The target is a HEAT repeat protein from Nocardiopsaceae.

Target sequence, possibly a single domain: MRYEEPERFEREDLARAQMSGDAGEVCSVLIGLVFHDGDWKWLQDTCLGLMDHDAGEVRTCAVTGMGHIARMYGNIEKDVVTHALERMRMDSKTAGAAENALEDIHIFSS

Starting nanobody, numbered sequentially along the chain like the target: QVQLVESGGGLVQPGGRLRLSCAASGFTSPIELMQWYRQSPGTERELVAAILIENGQTDYGDSVKGRFTISRDNAKTTVYLEMNSLKPEDTATYYCSAWVNPRYYWGRGTQVTVSS

In silico complex, binder last:
């Protein structure tokens, strides 16, 4: 049975998407990579890096992506990720997403 | 030790020009993207210009199109911002950034002041 899946992206598409400053494009590529790349460690590190992005929408997307990684793989560096997500709770733009992602970490990666 | 060092800022009259440089050193992985941002007093930081280091593709913020040009040296370790037809609203601290997946790196900034 075939699922409807996000478009597959290559890792190089992420740098290209960041070029224009279009947060929607960056988020589409990031989420596509989360579902299709398969390397949870690289994906985790990429989301951690994008939590420092200048645009609040991109930071929120990175936080959401982290929750997806926990749901999909169950492997994450729990202490590092939890510490980063607690920091993101202090940012009003990302606080709600960070709480959701922390709950995913608690449920799916223990 | 990785670092980004901006230079070339200063005080200039309206209509003048400046060239900013950002020298990258200490990186062990290829830099994929370099950008210039600026922040004026009382405003949010804005993207000014971007360049994909490998192929030289560029993009610009709407407020600077046609006046500013981003470029890189042949060694791909320094990027430049040529700023022409400078206006008082271009007054800001200009920051260089580099995306070296999975991390952003930031310089400390250089001040550009456009005033008569």
């Amino acid at each position: 049975m075939r699922y409807e899946e996000p478009e597959r992206f290559e890792r190089e598409d992420l740098a290209r998407a960041q070029m224009s400053g279009d947060a929607g494009e960056v988020c589409s590529v990031l989420i596509g990579l989360v579902f299709h790349d398969g390397d949870w460690k690289w994906l985790q590190d990429t989301c951690l890096g994008l939590m420092d992005h200048d645009a609040g929408e991109v930071r929120t997307c990175a936080v959401t992506g982290m929750g997806h990684i926990a749901r999909m793989y169950g492997n994450i560096e729990k202490d590092v990720v939890t510490h980063a997500l607690e920091r993101m709770r202090m940012d009003s733009k990302t606080a709600g997403a960070a709480e959701n992602a922390l709950e995913d970490i608690h449920i799916f990666s223990s | 030790q990785v670092q980004l060092v901006e230079s070339g800022g200063g005080l200039v009259q309206p209509g003048g020009r400046l060239r900013l440089s950002c020298a990258a050193s200490g990186f062990t992985s290829p830099i994929e993207l370099m950008q210039w941002y600026r922040q004026s007093p009382g405003t949010e930081r804005e993207l000014v210009a971007a360049i994909l280091i490998e192929n030289g593709q560029t993009d610009y913020g709407d407020s600077v199109k046609g006046r500013f040009t981003i470029s890189r040296d042949n060694a791909k370790t320094t990027v430049y911002l040529e700023m022409n037809s400078l206006k008082p609203e271009d007054t800001a601290t200009y920051y260089c950034s580099a995306w070296v997946n999975p991390r952003y790196y930031w310089g400390r900034g250089t001040q550009v002041t456009v005033s008569s």

All structures and binding effects described here come from prediction, not measurement.

Assuming the binder acquires P to Y at position 102 and Y to F at position 104, both in CDR3, the complex is predicted to be about as stable as before. Y102 trades the target's D45 for W42 and keeps T46. F104 still rests against target Q18 and H53 but, lacking a hydroxyl, loses its hydrogen bonds to them. Gains and losses may cancel, and the starting sequence remains the working design.

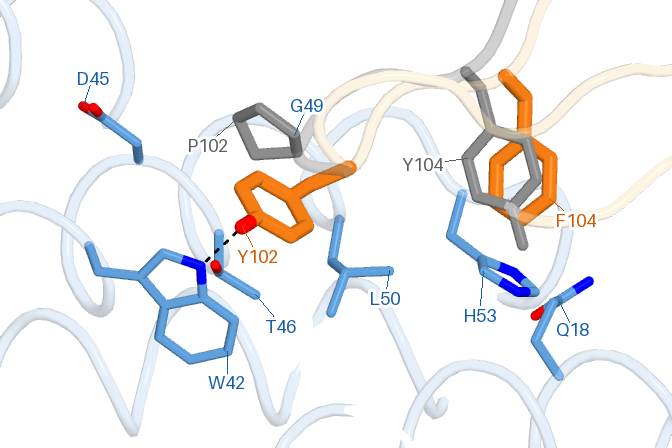
P to Y at 102 and Y to F at 104 near target Q18, W42, T46 and H53, with old side chains gray, new ones orange and target residues blue. Only one of the repeated predictions is pictured each time, with dashes for its possible hydrogen bonds; the text follows the consensus of the predictions, so the two can differ.

Carrying W to F at position 99 and Y to F at position 104, the binder is predicted to bind far worse than the working design. No reliable complex emerges. The binder's W99 lay against target A15, Q18 and L50. Since F104 was tolerated before, suspicion falls on the smaller ring at 99.

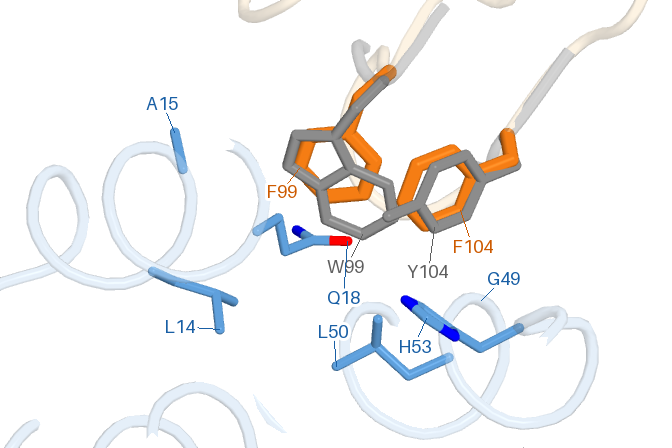
W to F at 99 and Y to F at 104, with target A15, Q18, L50 and H53.

Note on N to K at position 101 and Y to H at position 104: predicted binding drops sharply. The binder cannot be placed with confidence. Its N101 hydrogen-bonded to target W42, which a long, charged lysine may not manage, while histidine offers target Q18 and H53 a shorter ring. Either could be responsible.

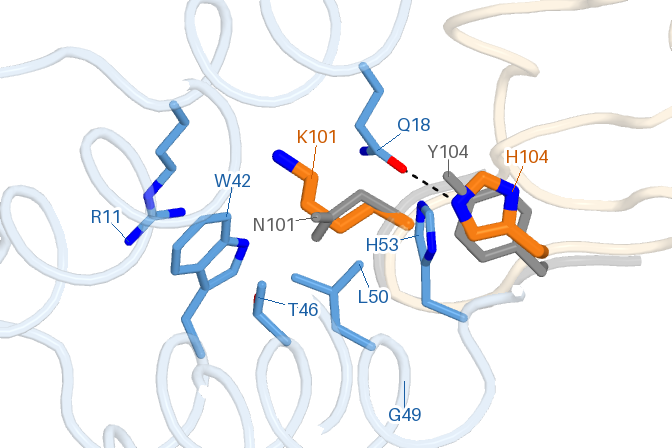
N to K at 101 and Y to H at 104, with target Q18, W42 and H53.

The predicted outcome for L to I at position 33 and Y to W at position 104, against the working design, is a large loss. The binding geometry is unresolved. In CDR1, L33 met target Q18 and M19. Isoleucine branches nearer the backbone and tryptophan is bulkier than tyrosine, so both may disturb the fit around target Q18.

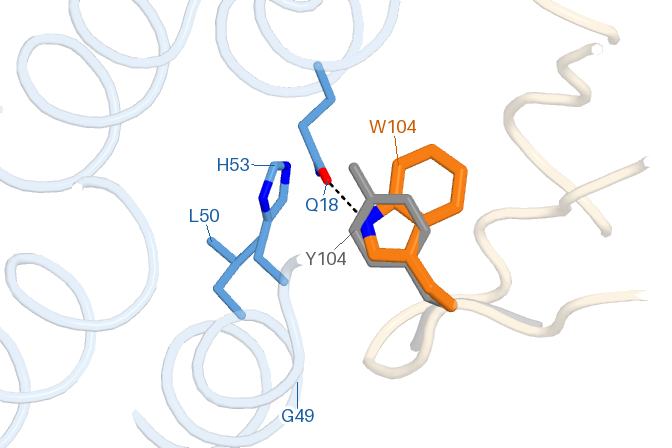
Y to W at 104, with target Q18, L50 and H53.

Q to N at position 57, together with P to S at position 102, is predicted to be favorable for binding. In CDR2, the shorter N57 still touches target M19. S102 gives up target D45 but hydrogen-bonds to T46, something proline's side chain cannot do. That bond may help, although the binder's N101 loses its hold on target W42. This variant becomes the working design.

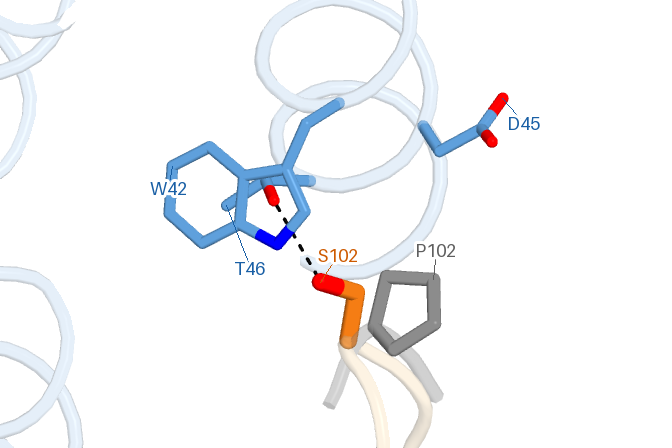
P to S at 102, with target W42, D45 and T46.

Assuming the binder acquires A to I at position 50 and S to I at position 102, the modelled complex is much less stable. It has no dependable arrangement. In CDR2, A50 sat against target M19, where a larger side chain may not fit, and isoleucine at 102 cannot keep serine's hydrogen bond to target T46.

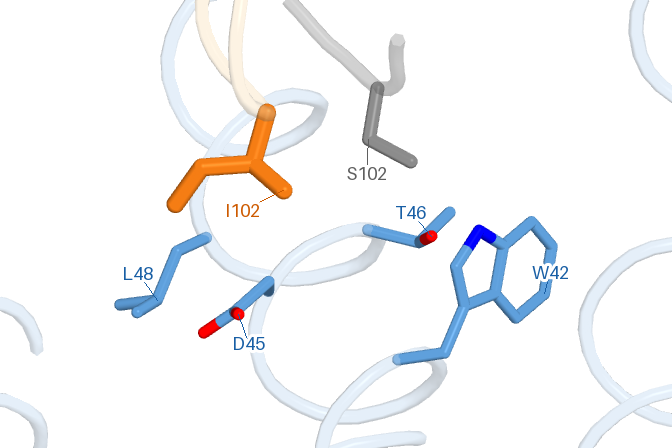
S to I at 102, with target W42, D45 and T46.

Carrying A to W at position 50 and Y to S at position 104, the binder is expected to bind far worse than the working design. Its placement is again uncertain. Tryptophan plausibly crowds target M19, while serine removes the ring that lay against target H53.

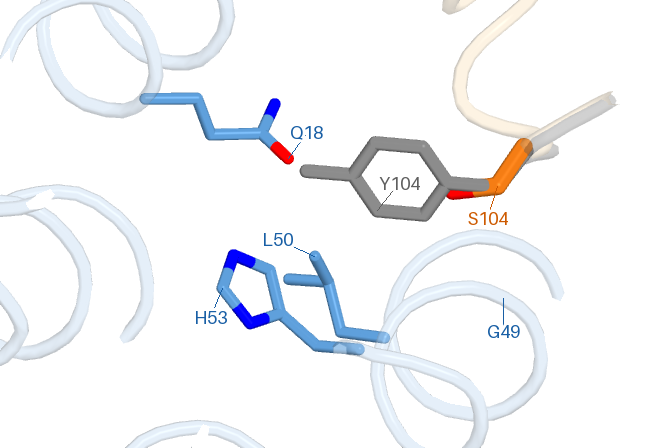
Y to S at 104, laid onto the earlier design's pose, with target Q18 and H53.

Note on L to T at position 33 and L to W at position 52: computed binding falls steeply. No trustworthy structure results. Both binder leucines touched target M19, and L52, in CDR2, also reached A15 and R16. One side chain becomes smaller and more polar and the other much larger, which may spoil the hydrophobic enclosure of that methionine.

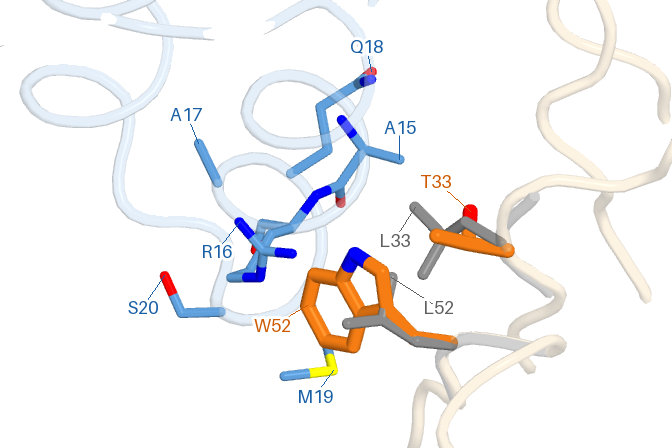
L to T at 33 and L to W at 52, laid onto the earlier design's pose, with target A15, R16, Q18 and M19.

The predicted outcome for Q to R at position 35 and N to I at position 57 is a loss relative to the working design. R35, in CDR1, preserves glutamine's hydrogen bond to the backbone of target Q18, but I57 only grazes target M19. The lighter contact or the added charge could be the cost; the contacts do not settle it.

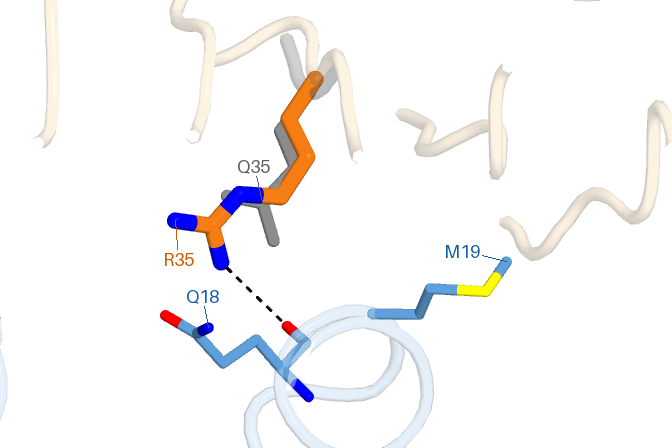
Q to R at 35, with target Q18 and M19.

W to F at position 99, with S to Y at position 102, is predicted to be strongly unfavorable for binding. No convincing complex forms in the model. The binder's W99 had covered target Q18 and L50, and S102 had hydrogen-bonded to target T46. Y102 was tolerated earlier, whereas both variants with F99 fare badly, pointing again toward a need for tryptophan.

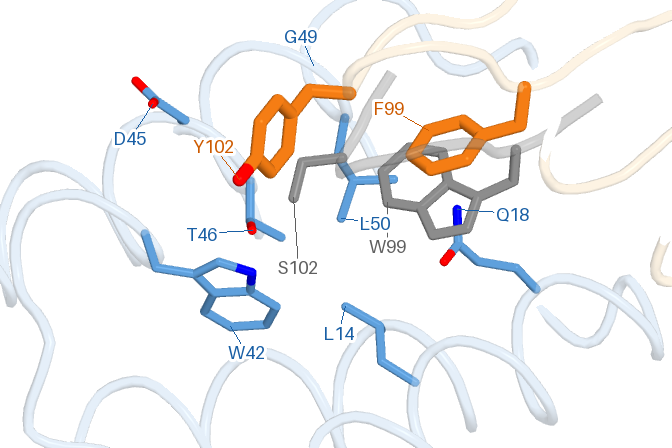
W to F at 99 and S to Y at 102, with target Q18, T46 and L50.

Assuming the binder acquires V to A at position 100 and Y to F at position 104, the complex is predicted to be more stable. Neither residue at 100 contacts the target steadily. F104 forfeits the hydrogen bonds to target Q18 and H53, yet its ring now lies against Q18 and L50 as well as H53. Broader nonpolar contact may explain the gain, though A100 could help by reshaping CDR3. Both substitutions enter the working design.

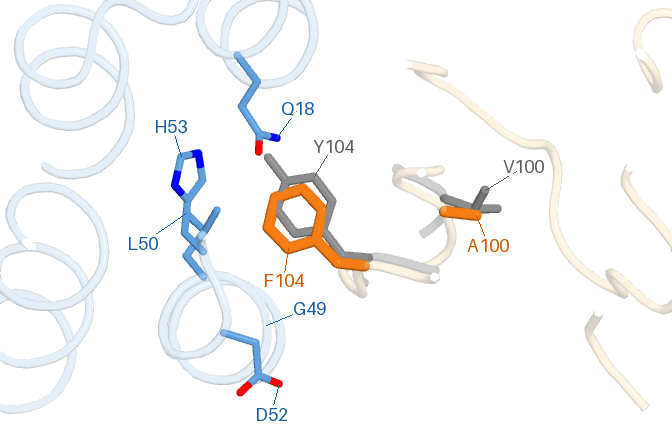
V to A at 100 and Y to F at 104, with target Q18, L50 and H53.

Carrying W to T at position 99 and S to T at position 102, the binder is predicted to bind far worse than the working design. Its position on the target is unclear. Threonine keeps a hydroxyl at 102, but at 99 it probably cannot replace the broad ring now lying over target G49 and L50.

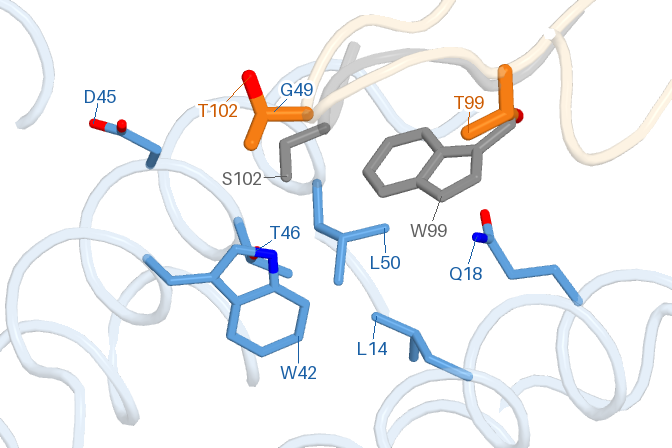
W to T at 99 and S to T at 102, laid onto the earlier design's pose, with target T46, G49 and L50.

Note on A to L at position 50 and D to E at position 59: expected binding goes down heavily. The model finds no secure fit. Both original CDR2 residues bordered target M19, and both replacements are longer. Every enlargement at 50 has accompanied a large loss, suggesting limited room, though none was tested alone.

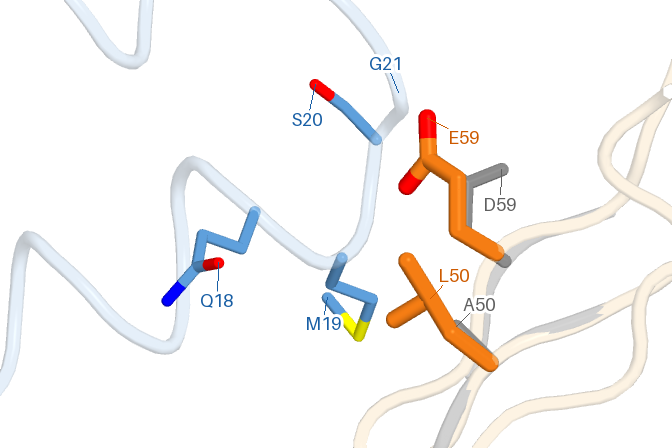
A to L at 50 and D to E at 59, laid onto the earlier design's pose, with target M19.

The computed outcome for L to E at position 33 and L to G at position 52, compared with the working design, is a large loss. No credible arrangement remains. Glutamate brings charge to a spot beside target Q18 and M19, and glycine removes the side chain that spanned target A15, R16 and M19. The methionine likely loses much of its nonpolar cover.

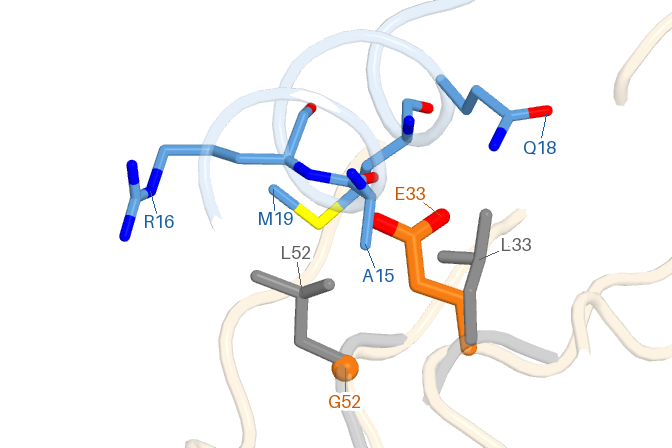
L to E at 33 and L to G at 52, laid onto the earlier design's pose, with target A15, R16, Q18 and M19.

L to I at position 52, with F to Y at position 104, is predicted to be unfavorable for binding. I52 keeps target A15 and M19 but no longer reaches R16. Y104 regains a hydrogen bond to target Q18 and stays against H53, but loses L50. This fits the idea that close nonpolar contact matters more here than the hydroxyl, although I52 may share the cost.

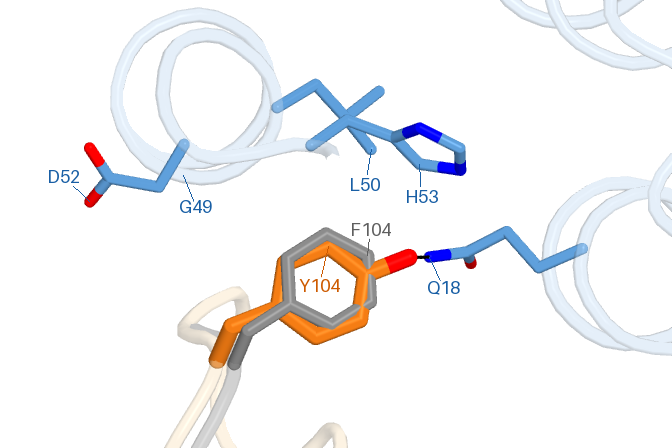
F to Y at 104, with target Q18, L50 and H53.

Assuming the binder acquires D to L at position 59 and W to Q at position 99, the complex is expected to be far less stable. Its structure is left in doubt. Leucine removes a charge beside target M19, and flexible, polar glutamine seems a poor replacement for tryptophan's flat surface over target G49 and L50.

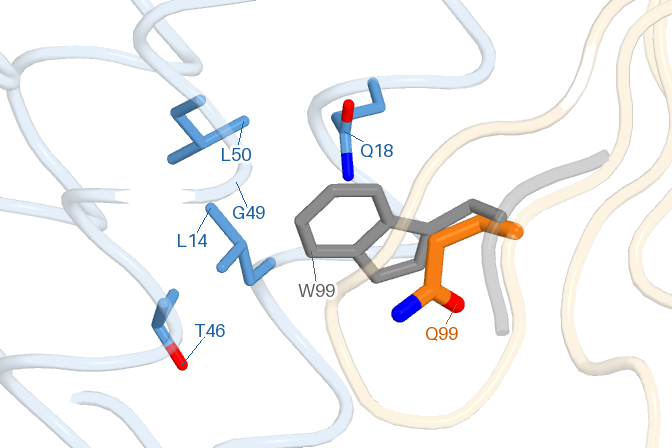
W to Q at 99, laid onto the earlier design's pose, with target G49 and L50.

Carrying N to L at position 57 and D to I at position 59, the binder is predicted to bind far worse than the working design. Both new side chains touch target M19, which N57 had come to only brush. However, the binder's Q35 loses its hydrogen bond to the backbone of target Q18. The contacts do not fully explain so large a drop, but extra hydrophobicity near a methionine is no guarantee of improvement.

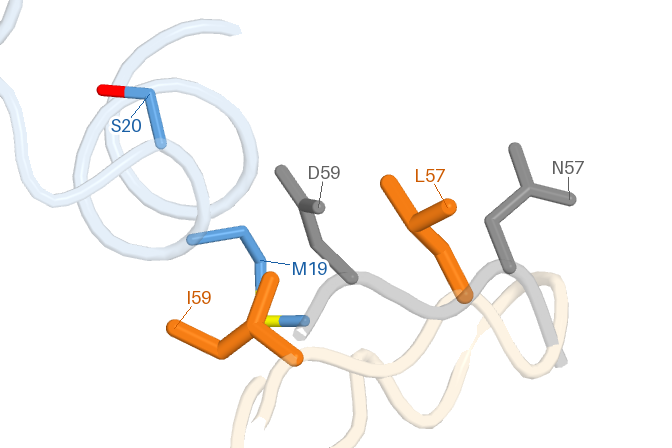
N to L at 57 and D to I at 59, with target M19 and S20.

Note on L to F at position 52 and D to F at position 59: modelled binding declines sharply. The binder has no well-defined placement. Two rigid rings replace smaller side chains that flanked target M19, and they may simply overfill the space.

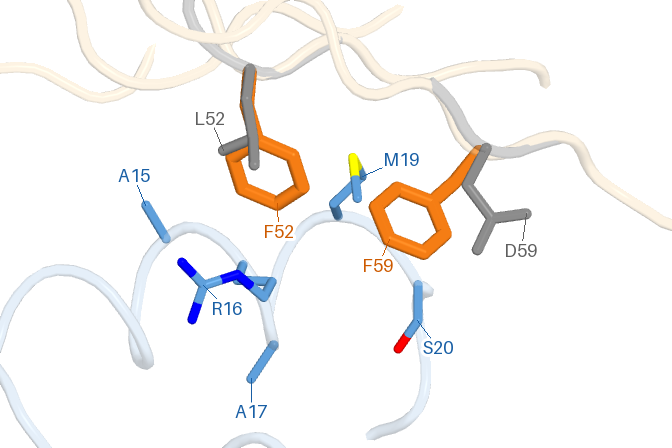
L to F at 52 and D to F at 59, laid onto the earlier design's pose, with target A15, R16 and M19.

The predicted outcome for T to S at position 58 and S to T at position 102, against the working design, is a gain. Position 58, in CDR2, only skims target M19 before and after, and the binder's D59 loses contact with it. T102 lacks serine's hydrogen bond to target T46 but touches W42 as well as D45 and T46, so its extra methyl may improve the fit. This also suggests that T99 drove the earlier loss involving T102. Both substitutions are kept.

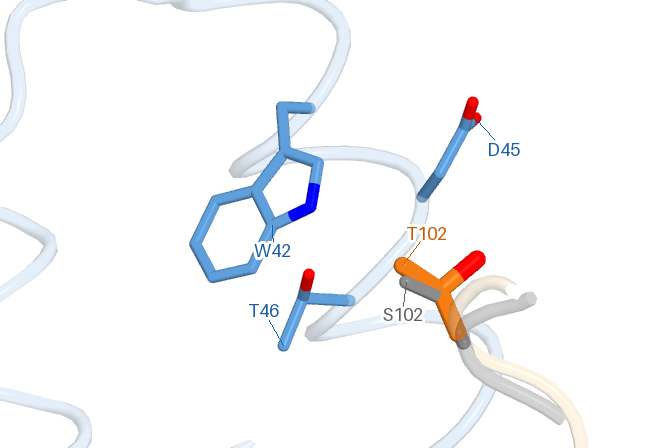
S to T at 102, with target W42, D45 and T46.

This variant is the best overall and is predicted to bind far better than the start, with a confidently modelled interface. It carries Q to N at position 57, T to S at position 58, V to A at position 100, P to T at position 102 and Y to F at position 104.

Final sequence: QVQLVESGGGLVQPGGRLRLSCAASGFTSPIELMQWYRQSPGTERELVAAILIENGNSDYGDSVKGRFTISRDNAKTTVYLEMNSLKPEDTATYYCSAWANTRFYWGRGTQVTVSS

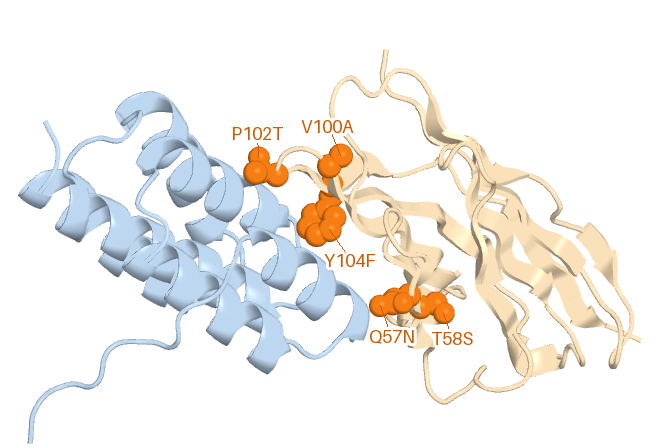
The whole final complex, with the target pale blue, the binder pale orange and side chains that differ from the start as orange spheres.

Substitutions always came in pairs, so preferences at single positions are inferences. Around target M19, the predictions favor a snug, mostly nonpolar cradle: the binder's L33 and L52, a small A50, and a short, polar N57 at the edge. Over target G49 and L50 they favor the large, flat W99, beside a hydroxyl-free F104 that meets target Q18, L50, D52 and H53. At 102, a compact threonine suits target W42, D45 and T46. The binder's framework residues Y37 and R45, never varied, meet target D54, the arginine through a salt bridge.

The predictions argue against replacing W99, enlarging A50, changing either leucine, putting hydrophobic side chains at 57 or 59, or using histidine, tryptophan or serine at 104. Overall they favor close shape matching over added bulk or additional hydrogen bonds.